The starting design was an 86-residue minibinder, modelled along an exposed strand and neighbouring helix of a bacterial OmpA-like domain-containing protein. Its placement and all the binding effects described here were computed, not measured.

Target: MIADKAVRIILTGDLLFDIGKIELKPIAKKKLKEITKIIKQTPYMVNVIGHTDNIPVHSTIFPTNWELSVIRACVVARFFIEEMGIPAKKFYLSGHSYFQPVKSNDTAKNRAANRRVEIIITRERPYGTPISPENPPGSSYNRGLGLSSDNSGSLS

Starting design: EREREREREFERLMRLFRRGSKSDPELRRRVKRILRERFGLSFDDDDDDPDPVIDVSTEAGRRLLARLARRPRYLHLLLSGSFRRR

Predicted complex (target, then binder):
Amino acid sequence: MIADKAVRIILTGDLLFDIGKIELKPIAKKKLKEITKIIKQTPYMVNVIGHTDNIPVHSTIFPTNWELSVIRACVVARFFIEEMGIPAKKFYLSGHSYFQPVKSNDTAKNRAANRRVEIIITRERPYGTPISPENPPGSSYNRGLGLSSDNSGSLS
Amino acid sequence: EREREREREFERLMRLFRRGSKSDPELRRRVKRILRERFGLSFDDDDDDPDPVIDVSTEAGRRLLARLARRPRYLHLLLSGSFRRR
């Protein structure tokens, strides 16, 4: 079985937001509209992943880089869903604070590269089909490539 | 037509990149450099079969993004693990 590839699109935080703001800049919206056209070419899932640099955030709204990283992903995903009309069920969101750097956090230039949102177009679902009374383990309803029919989220 | 020729060039380079990954690391490095310089396509480090990366902070990355938005063949080529499946 040949595994599908993913495509990773990286947008820096400075492209997306002014300093201290969570509103998308006009240039960011233009690039997200281009990405919308790409997303609509496939039925694939869209993972939106937020990242920060290692400088502590001291905002009452964003107590830590964890919250900041997640809200960055959320703002981008909501633009796709609310402004561009992409179905919400295509999206998975996450934030990783500063723990997934692309460069060491030792210079301002490197920290700017780490402040980013990644948009990953991929066939893979991060999690299997939810287990519920309508979808018990082992049913043909839960069958699919790579999906688990056992409660895989708690096997430890 | 000029864009179609560019598409065919991109497809050939992607095919060579994947062939180089299997049998010729020097070819892989050379083709990766051409893909980056001519098309703005990069790849994750330290992976034998890395996912493609488009960095919108660069002009070349912005041009590639626009190509993907206009011509579906580019995205298909990036998402395929093998050109022989078609």
């Amino acid at each position: 079985m040949i595994a599908d590839k993913a495509v990773r699109i990286i947008l820096t935080g400075d492209l997306l937001f002014d300093i201290g703001k969570i509103e998308l800049k006009p240039i960011a919206k233009k690039k997200l509209k281009e990405i919308t056209k790409i997303i609509k070419q496939t039925p694939y899932m869209v993972n939106v992943i937020g990242h920060t640099d290692n400088i502590p955030v001291h905002s009452t709204i964003f107590p830590t880089n964890w919250e900041l990283s997640v809200i960055r992903a959320c703002v981008v995903a909501r633009f796709f869903i609310e402004e561009m009309g992409i179905p919400a069920k295509k999206f998975y969101l996450s934030g990783h604070s500063y723990f997934q750097p692309v460069k060491s956090n030792d210079t301002a230039k490197n920290r700017a590269a780490n402040r980013r949102v990644e948009i990953i177009i991929t066939r893979e679902r991060p999690y299997g089909t939810p287990i519920s009374p309508e979808n018990p383990p082992g049913s043909s309803y839960n069958r699919g490539l790579g999906l688990s029919s056992d409660n895989s989220g708690s096997l430890s | 037509e000029r864009e179609r020729e560019r598409e065919r060039e991109f497809e050939r380079l992607m095919r060579l990149f994947r062939r180089g990954s299997k049998s010729d690391p020097e070819l892989r490095r050379r083709v990766k450099r051409i893909l980056r310089e001519r098309f703005g396509l990069s790849f994750d480090d330290d992976d034998d079969d890395p996912d493609p990366v488009i960095d919108v902070s660069t002009e070349a990355g912005r041009r590639l993004l626009a190509r993907l938005a206009r011509r579906p063949r580019y995205l298909h080529l990036l998402l395929s693990g093998s050109f022989r499946r078609r």

The binder's second strand paired with the target's strand, with Pro52, Ile54 and the following loop residue, Val56, making backbone hydrogen bonds to target Arg8 and Ile10. Binder Asp44 formed a salt bridge with Arg8, while Asp49 and Asp51 did so with target Lys5. From the binder's third and fourth helices, Leu65, Leu68, Ala69, Leu75, Leu78 and Leu79 covered a largely hydrophobic surface around target Val7, Ile9 and Ile38. Binder Arg62 lay against target Lys31.

Step 1, P52A, gave a better predicted binder and became the parent, the design on which further mutations were made and judged. Pro52 had rested against target Val7 and hydrogen-bonded to Arg8. Alanine gave up the Val7 contact but bonded to the backbones of both Ala6 and Arg8. Proline has no amide hydrogen to donate, so supplying one probably extended the strand pairing.

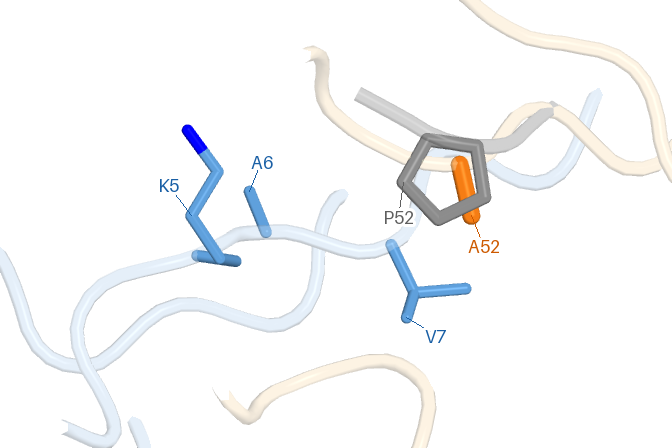
P52A beside target Lys5, Ala6 and Val7, with the old side chain gray, the new one orange and target residues blue. These views use one predicted model apiece and draw its polar contacts as dashes; some don't hold up in repeat predictions, and the text doesn't count them.

In step 2, D51V lowered predicted affinity sharply. Valine still touched target Ala6 but could reproduce neither the aspartate's hydrogen bond to that residue's backbone nor its salt bridge with Lys5. Binder Asp49 and Leu79 also lost hydrogen bonds to Lys5, suggesting that a polar group at position 51 helped organize this end of the interface.

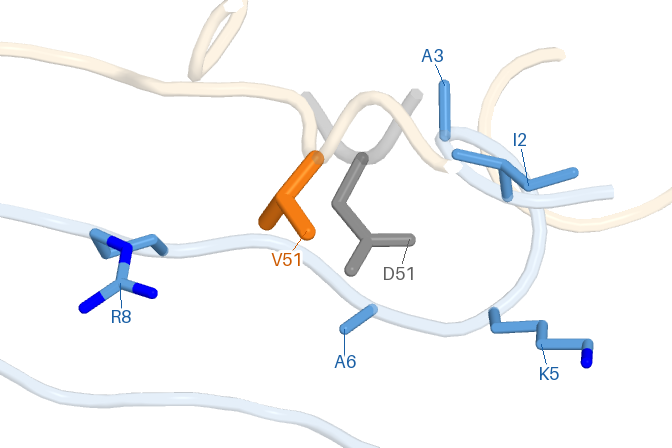
D51V with target Lys5, Ala6 and Arg8.

Step 3 combined D49E and S82Y, both in loops, and produced a much poorer predicted binder. Asp49 had held target Lys5 through its backbone, whereas the longer glutamate only grazed Ala3 and Lys5. Binder Asp51 turned from Lys5 and Ala6 to Arg8, and Leu79 lost its backbone bond to Lys5. Ser82 had brushed target Ile2, and tyrosine found no lasting partner. Neither mutation could be blamed separately.

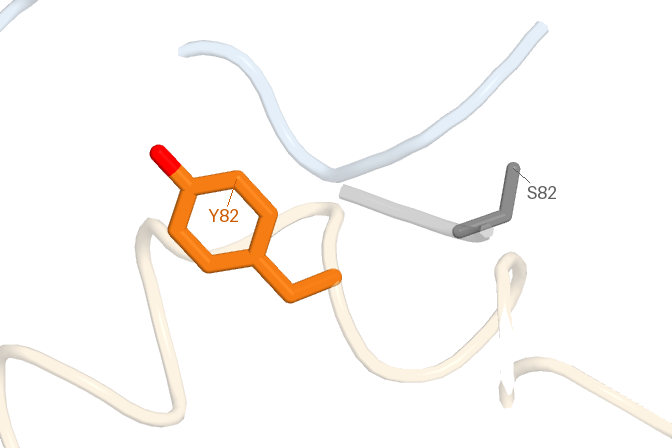
S82Y, with the old binder laid onto the new pose and no target residue near enough to draw.

With F83V and R86K in step 4, predicted affinity was essentially unchanged, and the parent stayed. Phe83 had leaned on target Met1, while valine merely skimmed Ile2. Neither side chain at position 86 engaged the target consistently, so the binder's tail seemed to contribute little.

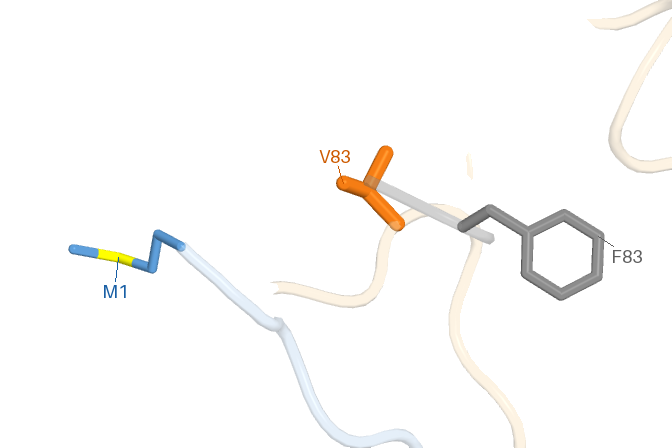
F83V near target Met1.

Step 5 brought A69V and L78I, and a large decrease in predicted affinity. Val69 met target Glu34, Lys37 and Ile38 as alanine had, and Ile78 still met Val7. Elsewhere, binder Asp49 lost its hydrogen bond to Lys5, Asp51 swapped Lys5 for Arg8, and Arg62 came off Lys31. Both new residues are beta-branched and less suited to helices, which may have shifted the fit.

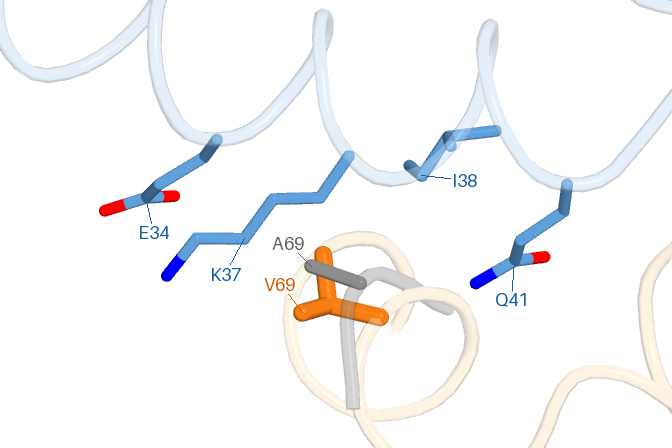
A69V among target Glu34, Lys37, Ile38 and Gln41.

D49S, in step 6, made a poorer predicted binder. Like the earlier glutamate, serine made only glancing contact with target Ala3 and Lys5, and the same bonds from binder Asp51 and Leu79 to Lys5 and Ala6 disappeared. Since glutamate had kept the charge, aspartate's particular length and shape probably helped set this loop.

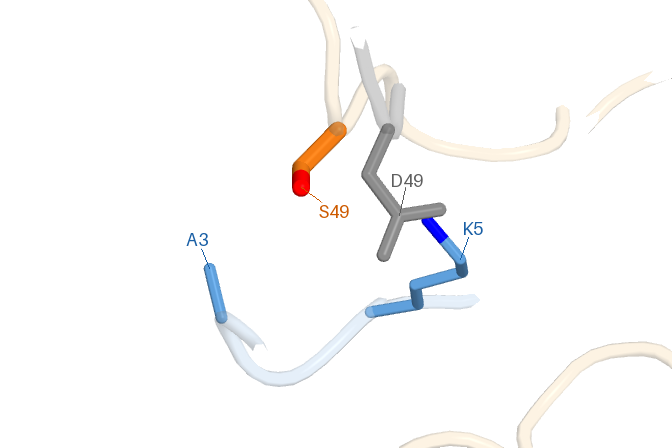
D49S near target Ala3 and Lys5.

Step 7, D51N, left predicted affinity about level and was not kept. Asparagine gave up the salt bridge with target Lys5 but preserved the hydrogen bond to the Ala6 backbone. The binder also lost the Asp44 salt bridge to Arg8 and the Leu79 backbone bond to Lys5. Set beside valine, this suggested that position 51 needed hydrogen bonding more than charge.

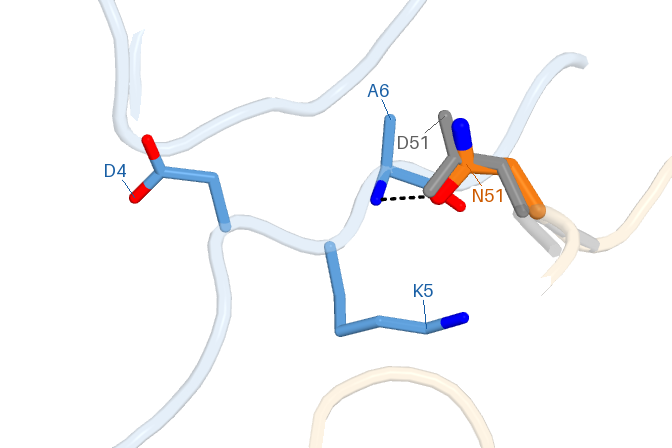
D51N with target Asp4, Lys5 and Ala6.

Step 8 introduced A69Y and P72Y, and the result was a far poorer predicted binder. Ala69 had sat against the target helix, and Pro72 had lightly touched Gln41. The variant could not be placed reliably, so its contacts were unknown. Two aromatic rings may have been too bulky for so close an approach.

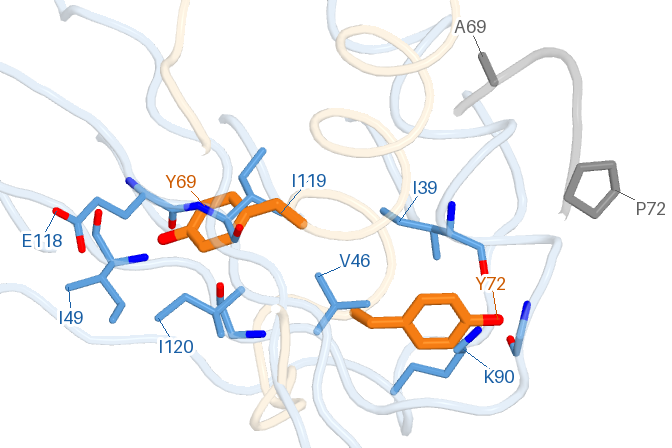
A69Y and P72Y laid onto the parent's pose, with target residues including Ile39, Thr42 and Val46.

Predicted affinity fell steeply in step 9, with D55K and L79M. Asp55 had only brushed target Ile10, whereas Leu79 had bonded to the Lys5 backbone and nestled among Ala6, Val7 and Tyr44. No dependable binding mode emerged, leaving it unclear whether the charge reversal, the more flexible methionine or both were responsible.

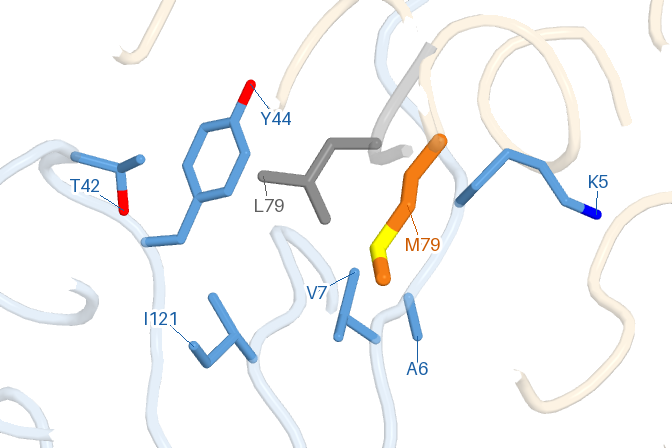
L79M laid onto the parent's pose, with target residues including Ala6, Val7 and Tyr44.

Step 10, I54Y with R86L, gave a much poorer predicted binder. Ile54 had joined backbone bonds to target Arg8 and Ile10 with side-chain contacts to Val7 and Ile9, while Arg86 had no regular partner. The variant's position was too uncertain to read. Crowding by tyrosine in the paired strand seemed the likelier cause, although it was not tested alone.

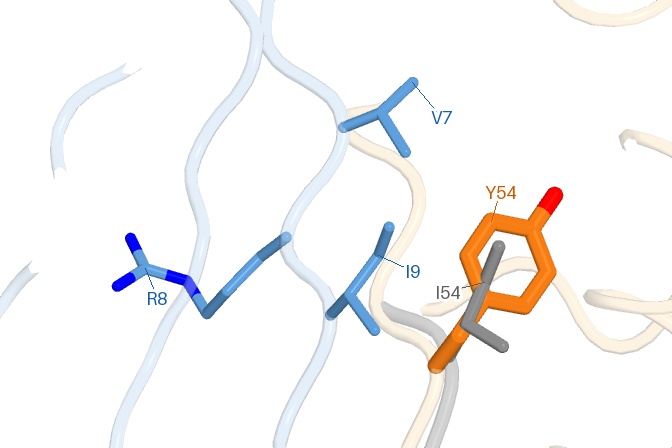
I54Y beside target Val7, Arg8 and Ile9.

In step 11, P50D and R62S increased predicted affinity, and this variant became the parent. Arg62 had pressed a positive charge against target Lys31, whereas serine hydrogen-bonded to it, plausibly turning repulsion into attraction. Asp50, like the proline, hardly reached Lys5, but its surroundings changed. Binder Asp51 lost its salt bridge to Lys5, Asp49 loosened from it, and Arg18 moved against it despite their like charges. Binder Leu65 gained Glu34, while Ile54 left Ile9. The credit belonged to the pair of mutations.

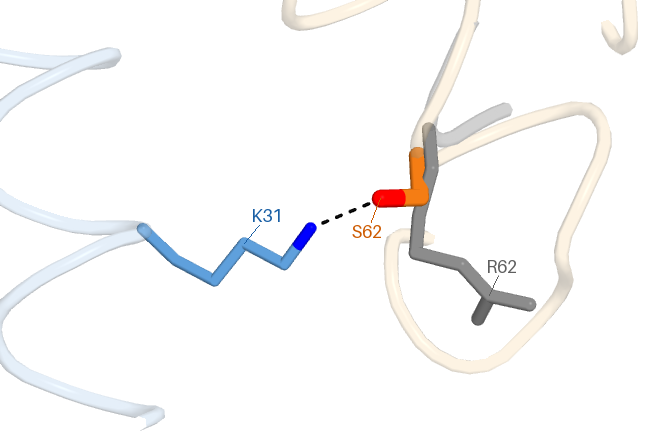
R62S next to target Lys31.

Step 12, S82V, made no appreciable difference to predicted affinity, so the parent was retained. Neither serine nor valine at this loop position stayed in contact with the target.

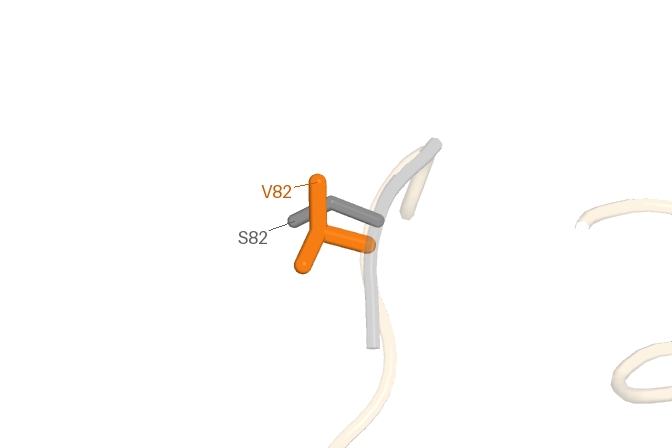
S82V, with no target residue near enough to draw.

Step 13 paired D51V with S82V, and predicted affinity decreased greatly. Val51 again lacked the hydrogen bond to target Ala6, and Val82 just reached Asp4. Binder Arg18 and Leu79 lost interactions with Lys5, and Leu65 left Ile9. As S82V alone had been neutral, suspicion fell mainly on position 51.

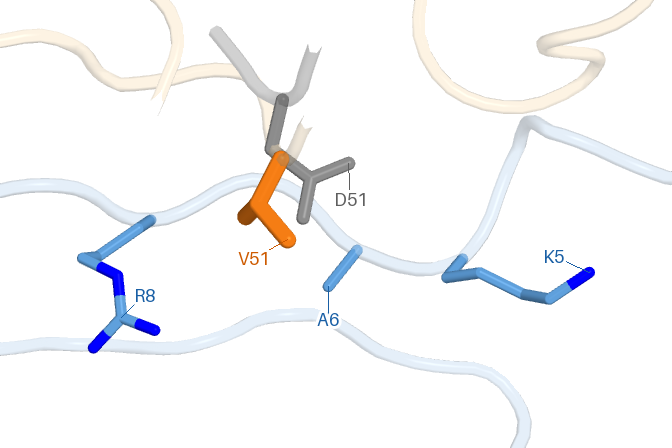
D51V near target Lys5, Ala6 and Arg8.

Y74A, in step 14, was a far poorer predicted binder. Neither residue had a persistent target contact, though binder Arg18 left Lys5 and Val56 rearranged around Ile9, Leu11 and Lys31. These contacts did not explain the loss. Tyr74, in the fourth helix, may have supported the binder's own fold.

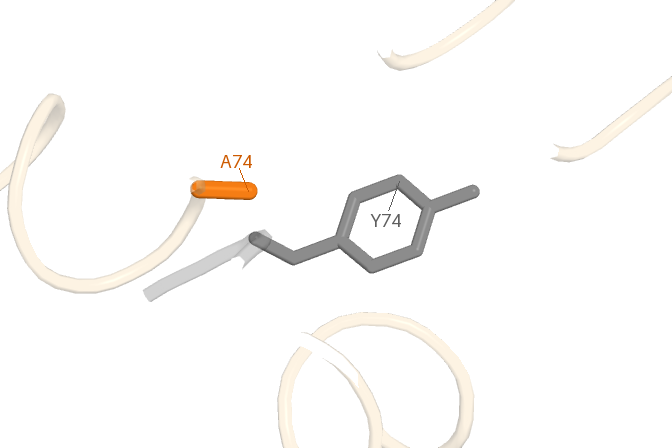
Y74A, with no target residue close enough to show.

Step 15 applied D51V alone to the current parent, and predicted affinity decreased. The hydrogen bond to target Ala6 vanished, as did the backbone bond from binder Leu79 to Lys5, though Val56 gained Leu11. This parent had no Asp51 salt bridge to lose, which strengthened the case for the Ala6 bond.

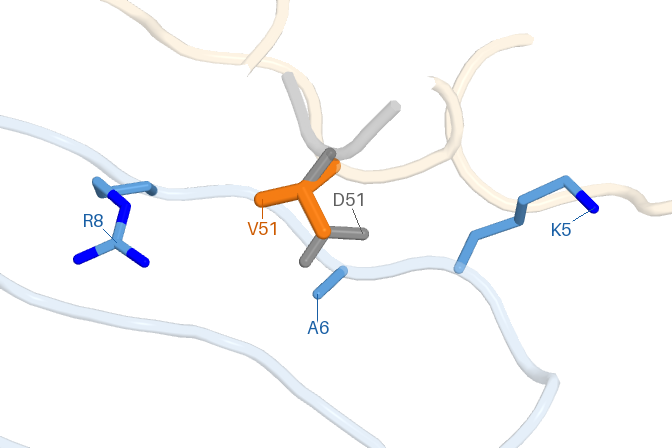
D51V alongside target Lys5, Ala6 and Arg8.

The best design came from step 11. It carried P50D, P52A and R62S and was a far better predicted binder than the start, with a confidently modelled interface.

Best design: EREREREREFERLMRLFRRGSKSDPELRRRVKRILRERFGLSFDDDDDDDDAVIDVSTEAGSRLLARLARRPRYLHLLLSGSFRRR

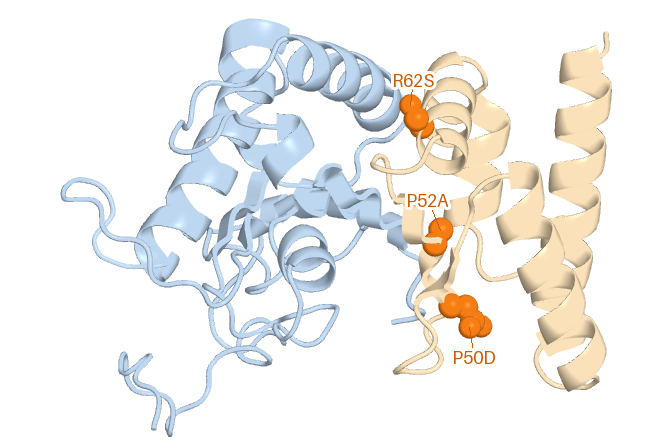
The final complex, with the target pale blue, the binder pale orange and side chains that differ from the start as orange spheres.

Overall, the predictions favored a binder strand paired with target Ala6, Arg8 and Ile10, with a free backbone amide at binder position 52. Position 51 suited aspartate or asparagine, able to bond to Ala6, and position 49 suited aspartate. Serine at 62, facing target Lys31, was favored over arginine, though only tested alongside Asp50. Binder Ile54, Val56, Leu65, Leu68, Leu75, Leu78 and Leu79 supplied the aliphatic surface, with a small Ala69 against the target helix. The predictions argued against valine at 51, proline at 52 and alanine at 74. Less certainly, because these mutations came in pairs, they discouraged aromatic bulk at 54, 69 and 72 and beta-branching at 69 and 78.